The target was a BFN domain-containing protein from a Candidatus Rokubacteria bacterium.

Target sequence: MDAPVSSKAAPAKMVHFLADLLTELRVPGTLVAVEVEDASYRVTLALAERGLAVYPLSAWDVSRSLRGDPAAREALGRTLARLVAGTAG

Starting antibody Fv, with VH and VL each numbered sequentially: VH: QVQLQQSGAEVMKPGASVKISCKGTGYTFTDYNIEWVKQRPGHGLERIGEIFPVYGIANYNEKFRGKATFTADKSSKTAYMQLSSLTSEDSAVYYCARVNRGITGMDYWGQGTSVTVSS VL: DVLMTQTPLSLPVSLGDQASISCRSSQSFVGSSGKAYVEWYLQKPGQSPKLLIYKVSNRASGVPDRFSGSGSGTDFTLKISRVEAEDLGVYYCFQYYNGKGTFGGGTKLEIK

The predicted pose of the binder on its target:
């Protein structure tokens, strides 16, 4: 029995959802990869000045956004923008 | 009224750098991205990239990485684009445009800034 | 690289004609919602571009209802039901997705 890997590629629907969100909110960067790791998502963006950067998102926040909660979707978008801004610094 | 006012025409030597300004008035400047667009005669419109002025975060078309650099000054409500190592291929009209995140479109455009690179 | 191919390059019309401009993307960008982020711009001679259509089919503020956009997947169309003199100029499609944006090559709408 192999030990479980703690990180897996996210389903295509999740990748498309996050790419749509980044597109609509004009969050800087290009989504390259999404991985699932326990209670979080690891979102990899290609950034103009840094190459690849990885940002954690709460699985709870993502789940609420996927279920169509408009406030959760907006909050997730603001979280992504703030995380990207904090590392651009 | 929303208005984007760009700096005036520039005539530059090859190898020099130029900095173009774009001042946004009539709206909350930090709420909108600024897109930069190039138009050479006979080549149509070409996207250079965008800046989010609140944090000064930019995203560039790969063709312009190392050529264009975006900055913004929140207090003067002005976005800037610097073009480095100018060649004749950089001779063009450059537009700034406001990106409305609600529609994801460039809803207001500046008047354009002509840059001419002469030998 | 995503390419946006516009046809025709030049579209001569008589005033009052219907006009149709096509834009084809080399890749389909369809998100989880089925949305596409395609825009149309008009650049009149000597002027800056102006937004006509966003998100495939939505008219921007102040745009007459004779302009309509449609399409899905990789194929998008701008139609003008009855061309007026103020509609002459160069039309550009534009697609933005995931931090990348590309203009089509343009279509010049001109009088026969």
């Amino acid at each position: 029995m192999d030990a479980p890997v703690s990180s897996k590629a996210a389903p295509a629907k999740m990748v498309h959802f996050l790419a749509d969100l980044l597109t609509e909110l004009r969050v800087p960067g290009t989504l390259v990869a999404v991985e699932v790791e326990d209670a979080s998502y690891r979102v990899t963006l290609a950034l103009a000045e840094r190459g690849l950067a990885v940002y954690p998102l709460s699985a709870w926040d993502v789940s609420r956004s996927l279920r169509g909660d408009p406030a959760a979707r907006e909050a997730l978008g603001r979280t992504l923008a703030r995380l990207v801004a904090g590392t651009a610094g | 009224q929303v208005q984007l006012q760009q700096s005036g025409a520039e005539v530059m030597k090859p190898g020099a750098s130029v900095k173009i300004s774009c001042k946004g008035t009539g709206y909350t400047f930090t709420d909108y991205n600024i897109e930069w667009v190039k138009q050479r005669p006979g080549h149509g419109l070409e996207r250079i990239g965008e800046i989010f002025p609140v944090y000064g975060i930019a995203n560039y078309n790969e063709k312009f990485r190392g050529k264009a650099t975006f900055t913004a000054d929140k207090s003067s409500k002005t976005a800037y684009m610097q073009l480095s190592s100018l060649t004749s291929e950089d001779s063009a009209v450059y537009y700034c445009a406001r990106v409305n995140r609600g529609i994801t479109g460039m809803d207001y455009w500046g008047q354009g800034t002509s840059v001419t690179v002469s030998s | 690289d995503v390419l946006m191919t516009q046809t025709p390059l030049s579209l001569p019309v008589s005033l009052g004609d219907q006009a149709s401009i096509s834009c084809r993307s080399s890749q389909s960008f369809v998100g989880s919602s089925g949305k596409a982020y395609v825009e149309w711009y008009l650049q009149k001679p000597g002027q800056s571009p102006k937004l006509l259509i966003y998100k495939v089919s939505n008219r921007a503020s102040g745009v007459p209802d004779r302009f309509s956009g449609s399409g899905s997947g990789t194929d998008f169309t701008l139609k003008i039901s009855r061309v007026e003199a103020e509609d002459l100029g160069v039309y550009y499609c534009f697609q933005y997705y995931n931090g990348k944006g590309t203009f089509g090559g343009g279509t010049k709408l001109e009088i026969k």

All structures were predicted, and the effect of each substitution was judged from the modelled interface rather than measured.

## VL Y37→E

VL Y37, in CDR-L1, packed against target T23 and E24 and hydrogen-bonded to E24. The glutamate mutant ranked far worse than the starting design, the initial template. No reliable pose emerged, probably because the substitution removed a ring and put negative charge beside the target's acidic D20 and E24.

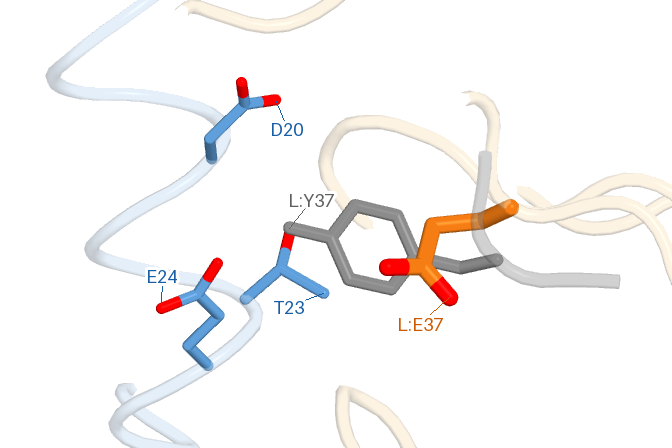
VL Y37→E near target D20, T23 and E24, with the old side chain gray, the new one orange and target residues blue. In every panel, a dashed line is a polar contact in that particular model; some don't hold up in repeat predictions, and the text doesn't count them.

## VL Y96→Q

In CDR-L3, VL Y96 lay against target T23 and R26. With glutamine here, predicted binding was reduced. Q96 still reached R26 but lost T23, suggesting that a flexible amide filled this space less well than a ring.

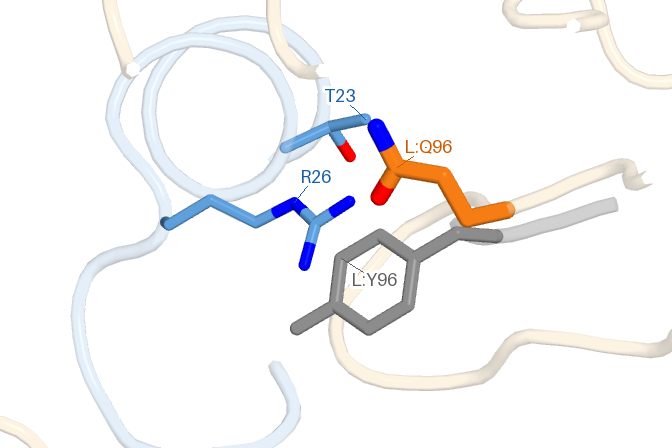
VL Y96→Q with target T23 and R26.

## VH A58→F

VH A58, in CDR-H2, only grazed target P28 and A48. The phenylalanine mutant ranked better and became the template. Its ring packed against target E49, and neighbouring VH N59 gained a hydrogen bond to the backbone of A48, although VH R65 lost its packing there. The larger side chain apparently reached surface that alanine could not.

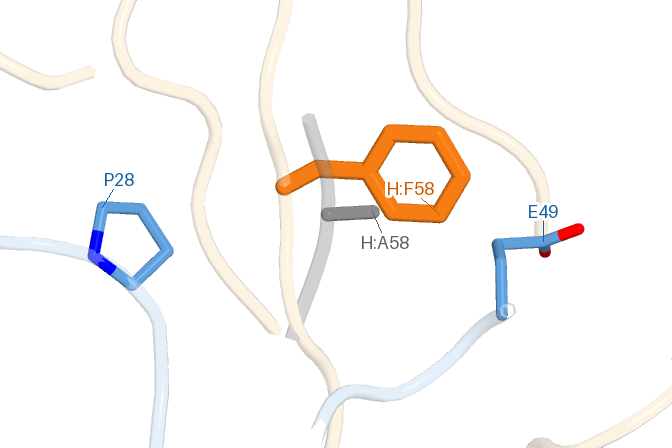
VH A58→F with target P28 and E49.

## VL Y97→W

VL Y97, in CDR-L3, touched target A19 and T23 and hydrogen-bonded to D20. The tryptophan mutant was predicted to bind more tightly and was carried forward. W97 lay along the target helix across H16, A19, D20 and T23. VL Y37 switched its hydrogen bond from E24 to D20, and the VL V30 backbone bonded to H16. Broader coverage of the helix probably outweighed the lost hydroxyl.

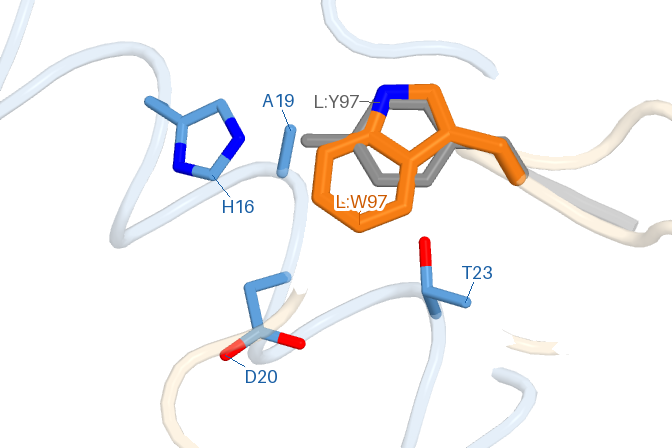
VL Y97→W with target H16, A19, D20 and T23.

## VL W97→P

Proline next replaced VL W97, which spanned target H16, A19, D20 and T23. Predicted affinity was much lower. The pose shifted, leaving P97 merely brushing target W60, and VH N33 lost its hydrogen bond to the R26 backbone. Proline offered little surface for the helix and may also have distorted the loop.

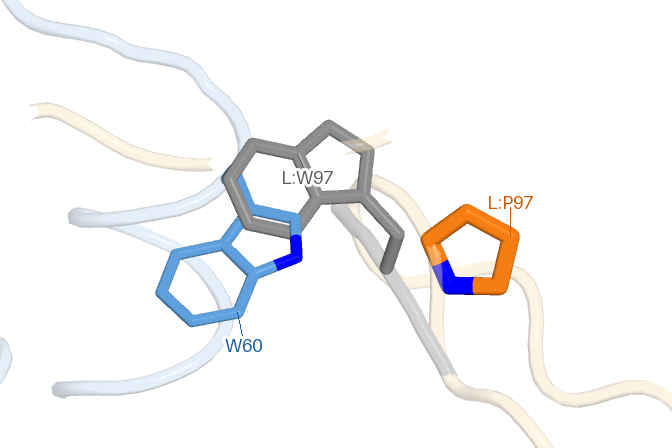
VL W97→P with target W60, the old binder laid onto the new pose.

## VH V99→W

VH V99, in CDR-H3, packed against target R26. The tryptophan mutant was expected to be a weaker binder. W99 kept that contact, and VH N33 and E50 gained packing on R26, but VH R101 lost R26 and VH T104 lost E24. The bulky ring may have displaced its own loop from an already well-filled site.

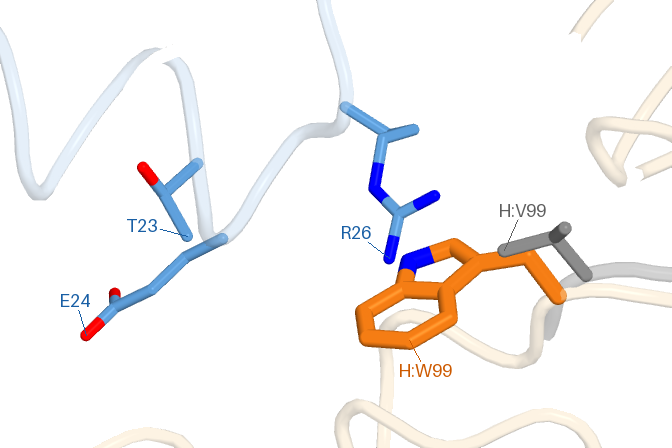
VH V99→W with target T23, E24 and R26.

## VL W97→N

Asparagine was substituted for VL W97, the ring covering the target helix from H16 to T23. This mutant ranked far worse. The model could not place it with confidence, plausibly because a short polar side chain could not stand in for the broad indole.

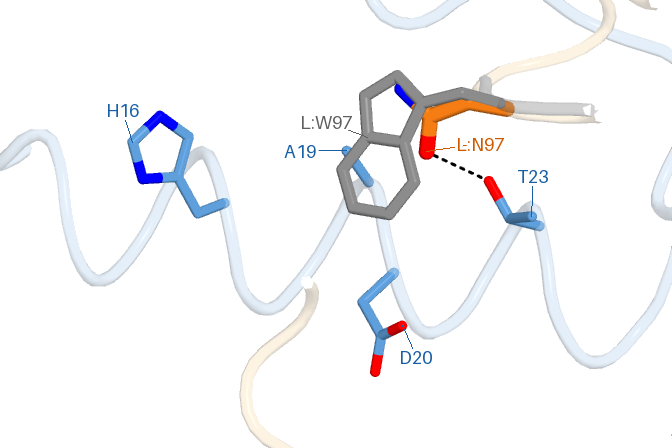
VL W97→N with target H16, A19, D20 and T23.

## VL Y37→T

In the template, VL Y37 hydrogen-bonded to target D20 and packed against D20, T23 and E24. Threonine gave a mutant predicted to bind more weakly. T37 scarcely reached T23. VL W97 gained a hydrogen bond to D20, but the VL S32 backbone lost its own, and the salt bridge from VL K55 to E24 disappeared. A hydroxyl seemed insufficient without tyrosine's reach and ring.

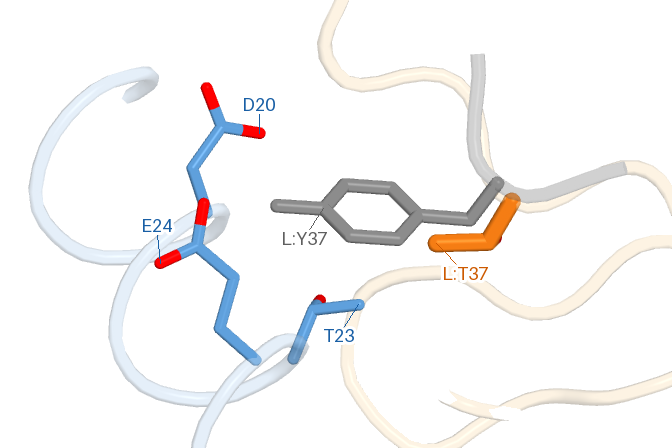
VL Y37→T with target D20, T23 and E24.

## VH R101→K

VH R101, in CDR-H3, rested against target L25 and R26. Lysine left predicted binding essentially unchanged, and the template was kept. K101 touched only L25, so neither the guanidinium group nor the contact with R26 appeared essential.

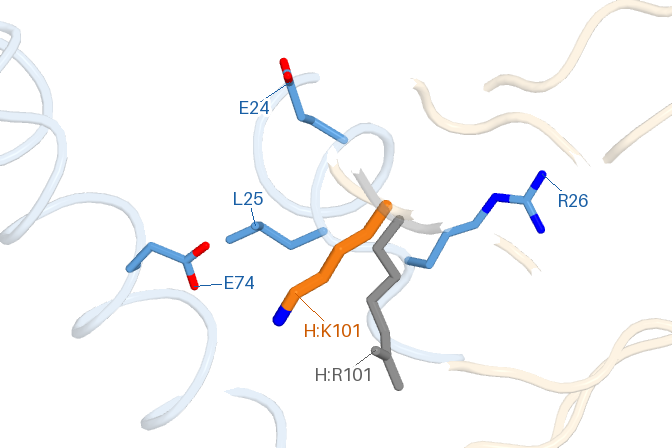
VH R101→K with target E24, L25, R26 and E74.

## VH F52→W

VH F52, in CDR-H2, packed against target P28 and A81. Tryptophan improved predicted binding, and this mutant became the template. W52 kept those contacts and added V27 and R78, while VH Y55 lost A85 and VH R101 lost R26. The larger ring probably fitted more fully between the target's loop and the adjacent helix.

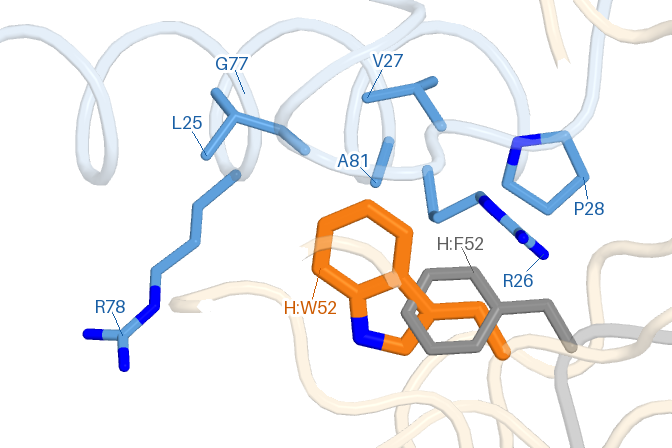
VH F52→W with target residues including V27, P28, R78 and A81.

## VH T104→H

VH T104, in CDR-H3, touched target E24. The histidine mutant ranked about the same and was not retained. H104 packed against T23, E24 and R26, but VL K55 lost its salt bridge to E24, so gains and losses may have cancelled.

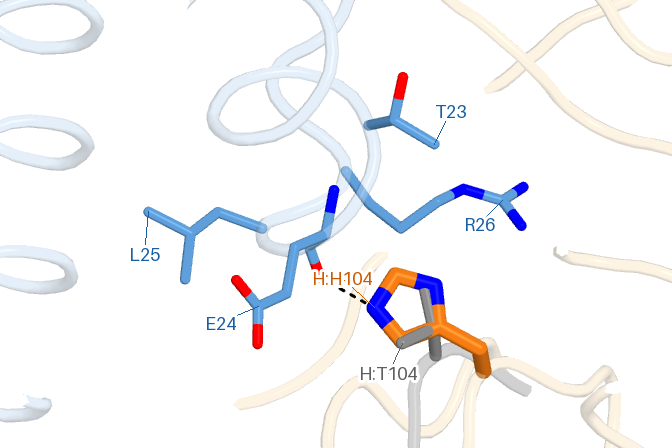
VH T104→H with target T23, E24, L25 and R26.

## VL W97→E

Glutamate took the place of VL W97 over target H16, A19, D20 and T23. The mutant was expected to be a much weaker binder. E97 made only glancing contact with T23, and VL S32 lost its hydrogen bonds to D20, although VL K35 formed a salt bridge with E24. Repulsion from D20 may have contributed, but the results with proline and asparagine pointed to loss of the ring as the shared cause.

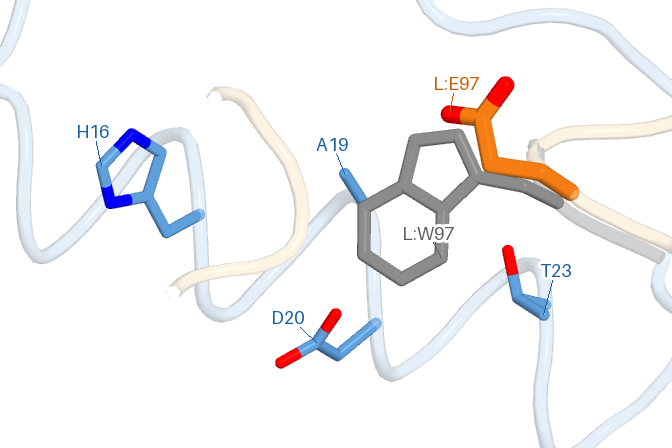
VL W97→E with target H16, A19, D20 and T23.

## VL K35→Q

VL K35, in CDR-L1, had paired with target E24 in the starting design but had no stable contact in the template. With glutamine, predicted affinity was about the same, and the template stood. Q35 likewise made no lasting contact, suggesting that the charge here contributed little.

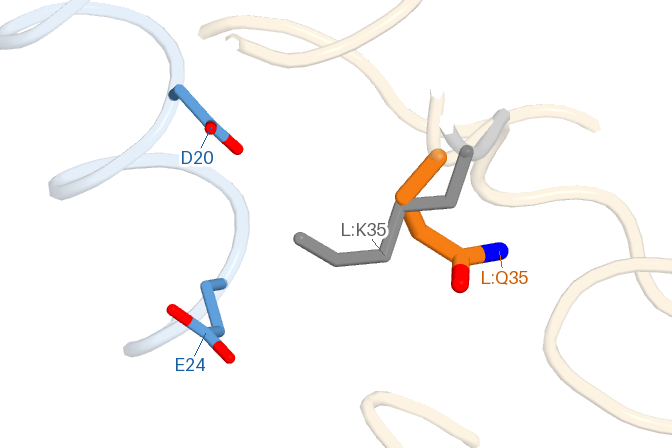
VL K35→Q with target D20 and E24.

## VL N98→Q

VL N98, in CDR-L3, packed against target T30 and L31. Its backbone hydrogen-bonded to T23 and T30, and it also bonded to the backbone of L31. The glutamine mutant ranked worse. Q98 preserved these interactions and added A19, while VL W97 lost H16. The longer side chain may have nudged its neighbour, though the contacts did not clearly explain the decline.

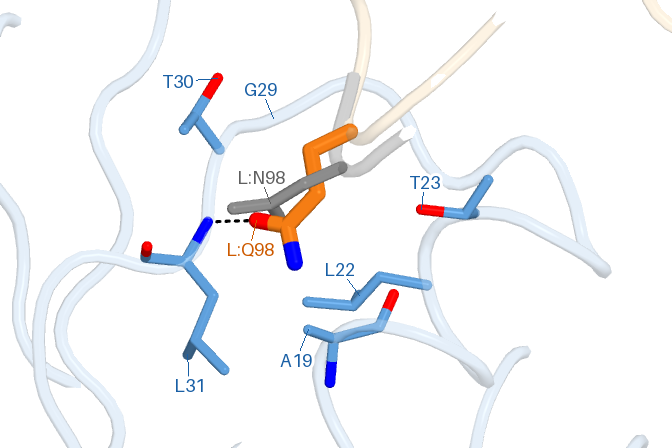
VL N98→Q with target residues including A19, T23, T30 and L31.

## VH T104→R

Arginine replaced VH T104, which lay against target E24. Predicted binding was little changed, and threonine stayed. Despite the nearby acid, R104 formed no persistent contact. VH I103 and VL Y37 gained contacts with E24 while VL K55 lost its salt bridge, so, as with histidine, interactions seemed to be exchanged without net benefit.

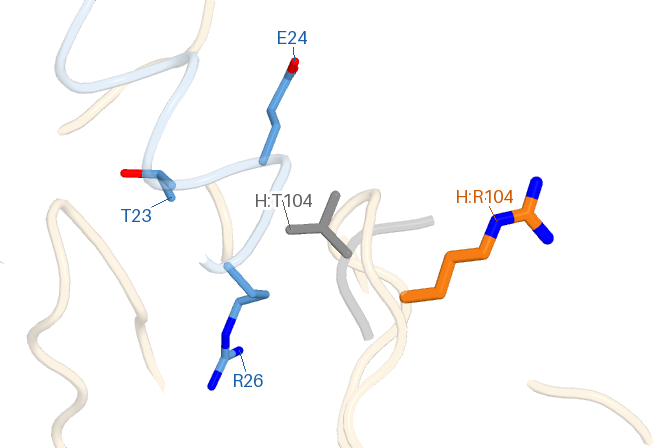
VH T104→R with target T23, E24 and R26.

## VL G99→L

VL G99, in CDR-L3, lightly touched target G29 and T30. The leucine mutant was predicted to bind far more weakly. It had no dependable pose. There may have been no room for a side chain, or the loop may have needed a backbone conformation that favors glycine.

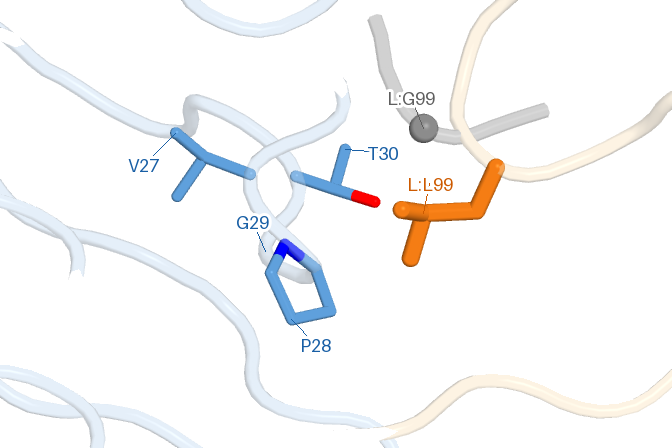
VL G99→L with target V27, P28, G29 and T30.

## VL Y96→S

Serine was tried in place of VL Y96, which packed against target T23 and R26. Predicted affinity fell sharply. No convincing complex was obtained. Serine was smaller than the glutamine tried earlier and presumably left more of the ring's space empty.

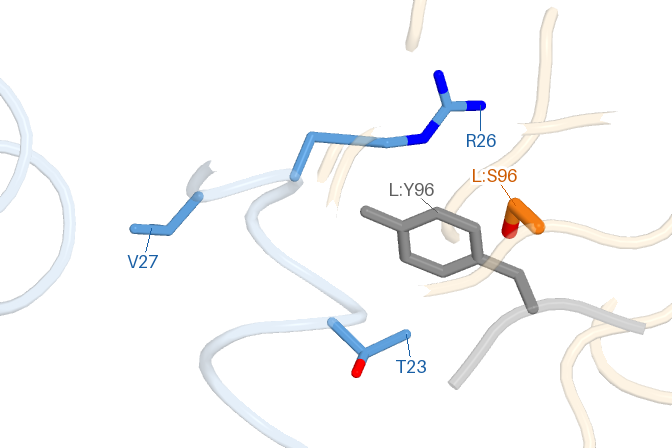
VL Y96→S with target T23, R26 and V27.

## VL Y96→F

Phenylalanine removed only the hydroxyl of VL Y96, beside target T23 and R26. The mutant ranked better and became the template. F96 kept both contacts, VH T104 gained packing on R26 and a hydrogen bond to the E24 backbone, and VH R65 packed against A48 again. Taken with glutamine and serine, this suggested that the ring was what mattered and that the hydroxyl was a liability.

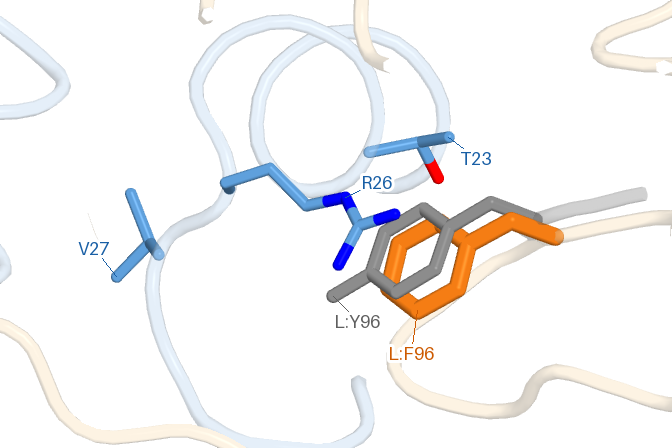
VL Y96→F with target T23, R26 and V27.

## The resulting design

The best design combined VH F52→W + VH A58→F + VL Y96→F + VL Y97→W. It ranked far better than the starting design, and its interface was predicted with confidence.

Final sequence: VH: QVQLQQSGAEVMKPGASVKISCKGTGYTFTDYNIEWVKQRPGHGLERIGEIWPVYGIFNYNEKFRGKATFTADKSSKTAYMQLSSLTSEDSAVYYCARVNRGITGMDYWGQGTSVTVSS VL: DVLMTQTPLSLPVSLGDQASISCRSSQSFVGSSGKAYVEWYLQKPGQSPKLLIYKVSNRASGVPDRFSGSGSGTDFTLKISRVEAEDLGVYYCFQFWNGKGTFGGGTKLEIK

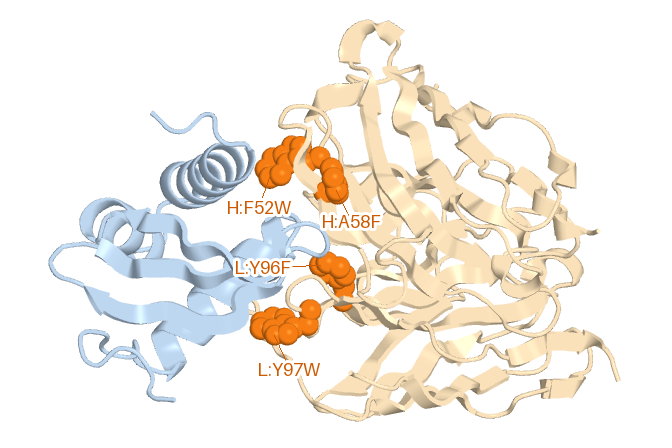
The whole final complex, with the target pale blue, the binder pale orange and the side chains that differ from the start as orange spheres.

## What the predictions favored

The predictions favored aromatic side chains on the target helix from H16 to E24: tryptophan at VL 97, tyrosine at VL 37 to hydrogen-bond with D20, and phenylalanine at VL 96 against T23 and R26. In CDR-H2, they favored tryptophan at VH 52, between target P28 and the helix bearing R78 and A81, and phenylalanine at VH 58 against E49.

Target R26 formed salt bridges with VH E35 and E50, and its backbone hydrogen-bonded to VH N33, though none of these binder residues was varied. Close to R26 and the following stretch through L31, the predictions preferred the compact VH V99, VL N98 and VL G99 to the larger replacements tried. VH 101, VH 104 and VL 35 tolerated their substitutions without predicted gain.

The changes to avoid were replacing the VL rings with small or polar residues, particularly acids near target D20 and E24, and adding bulk where the fit already appeared close.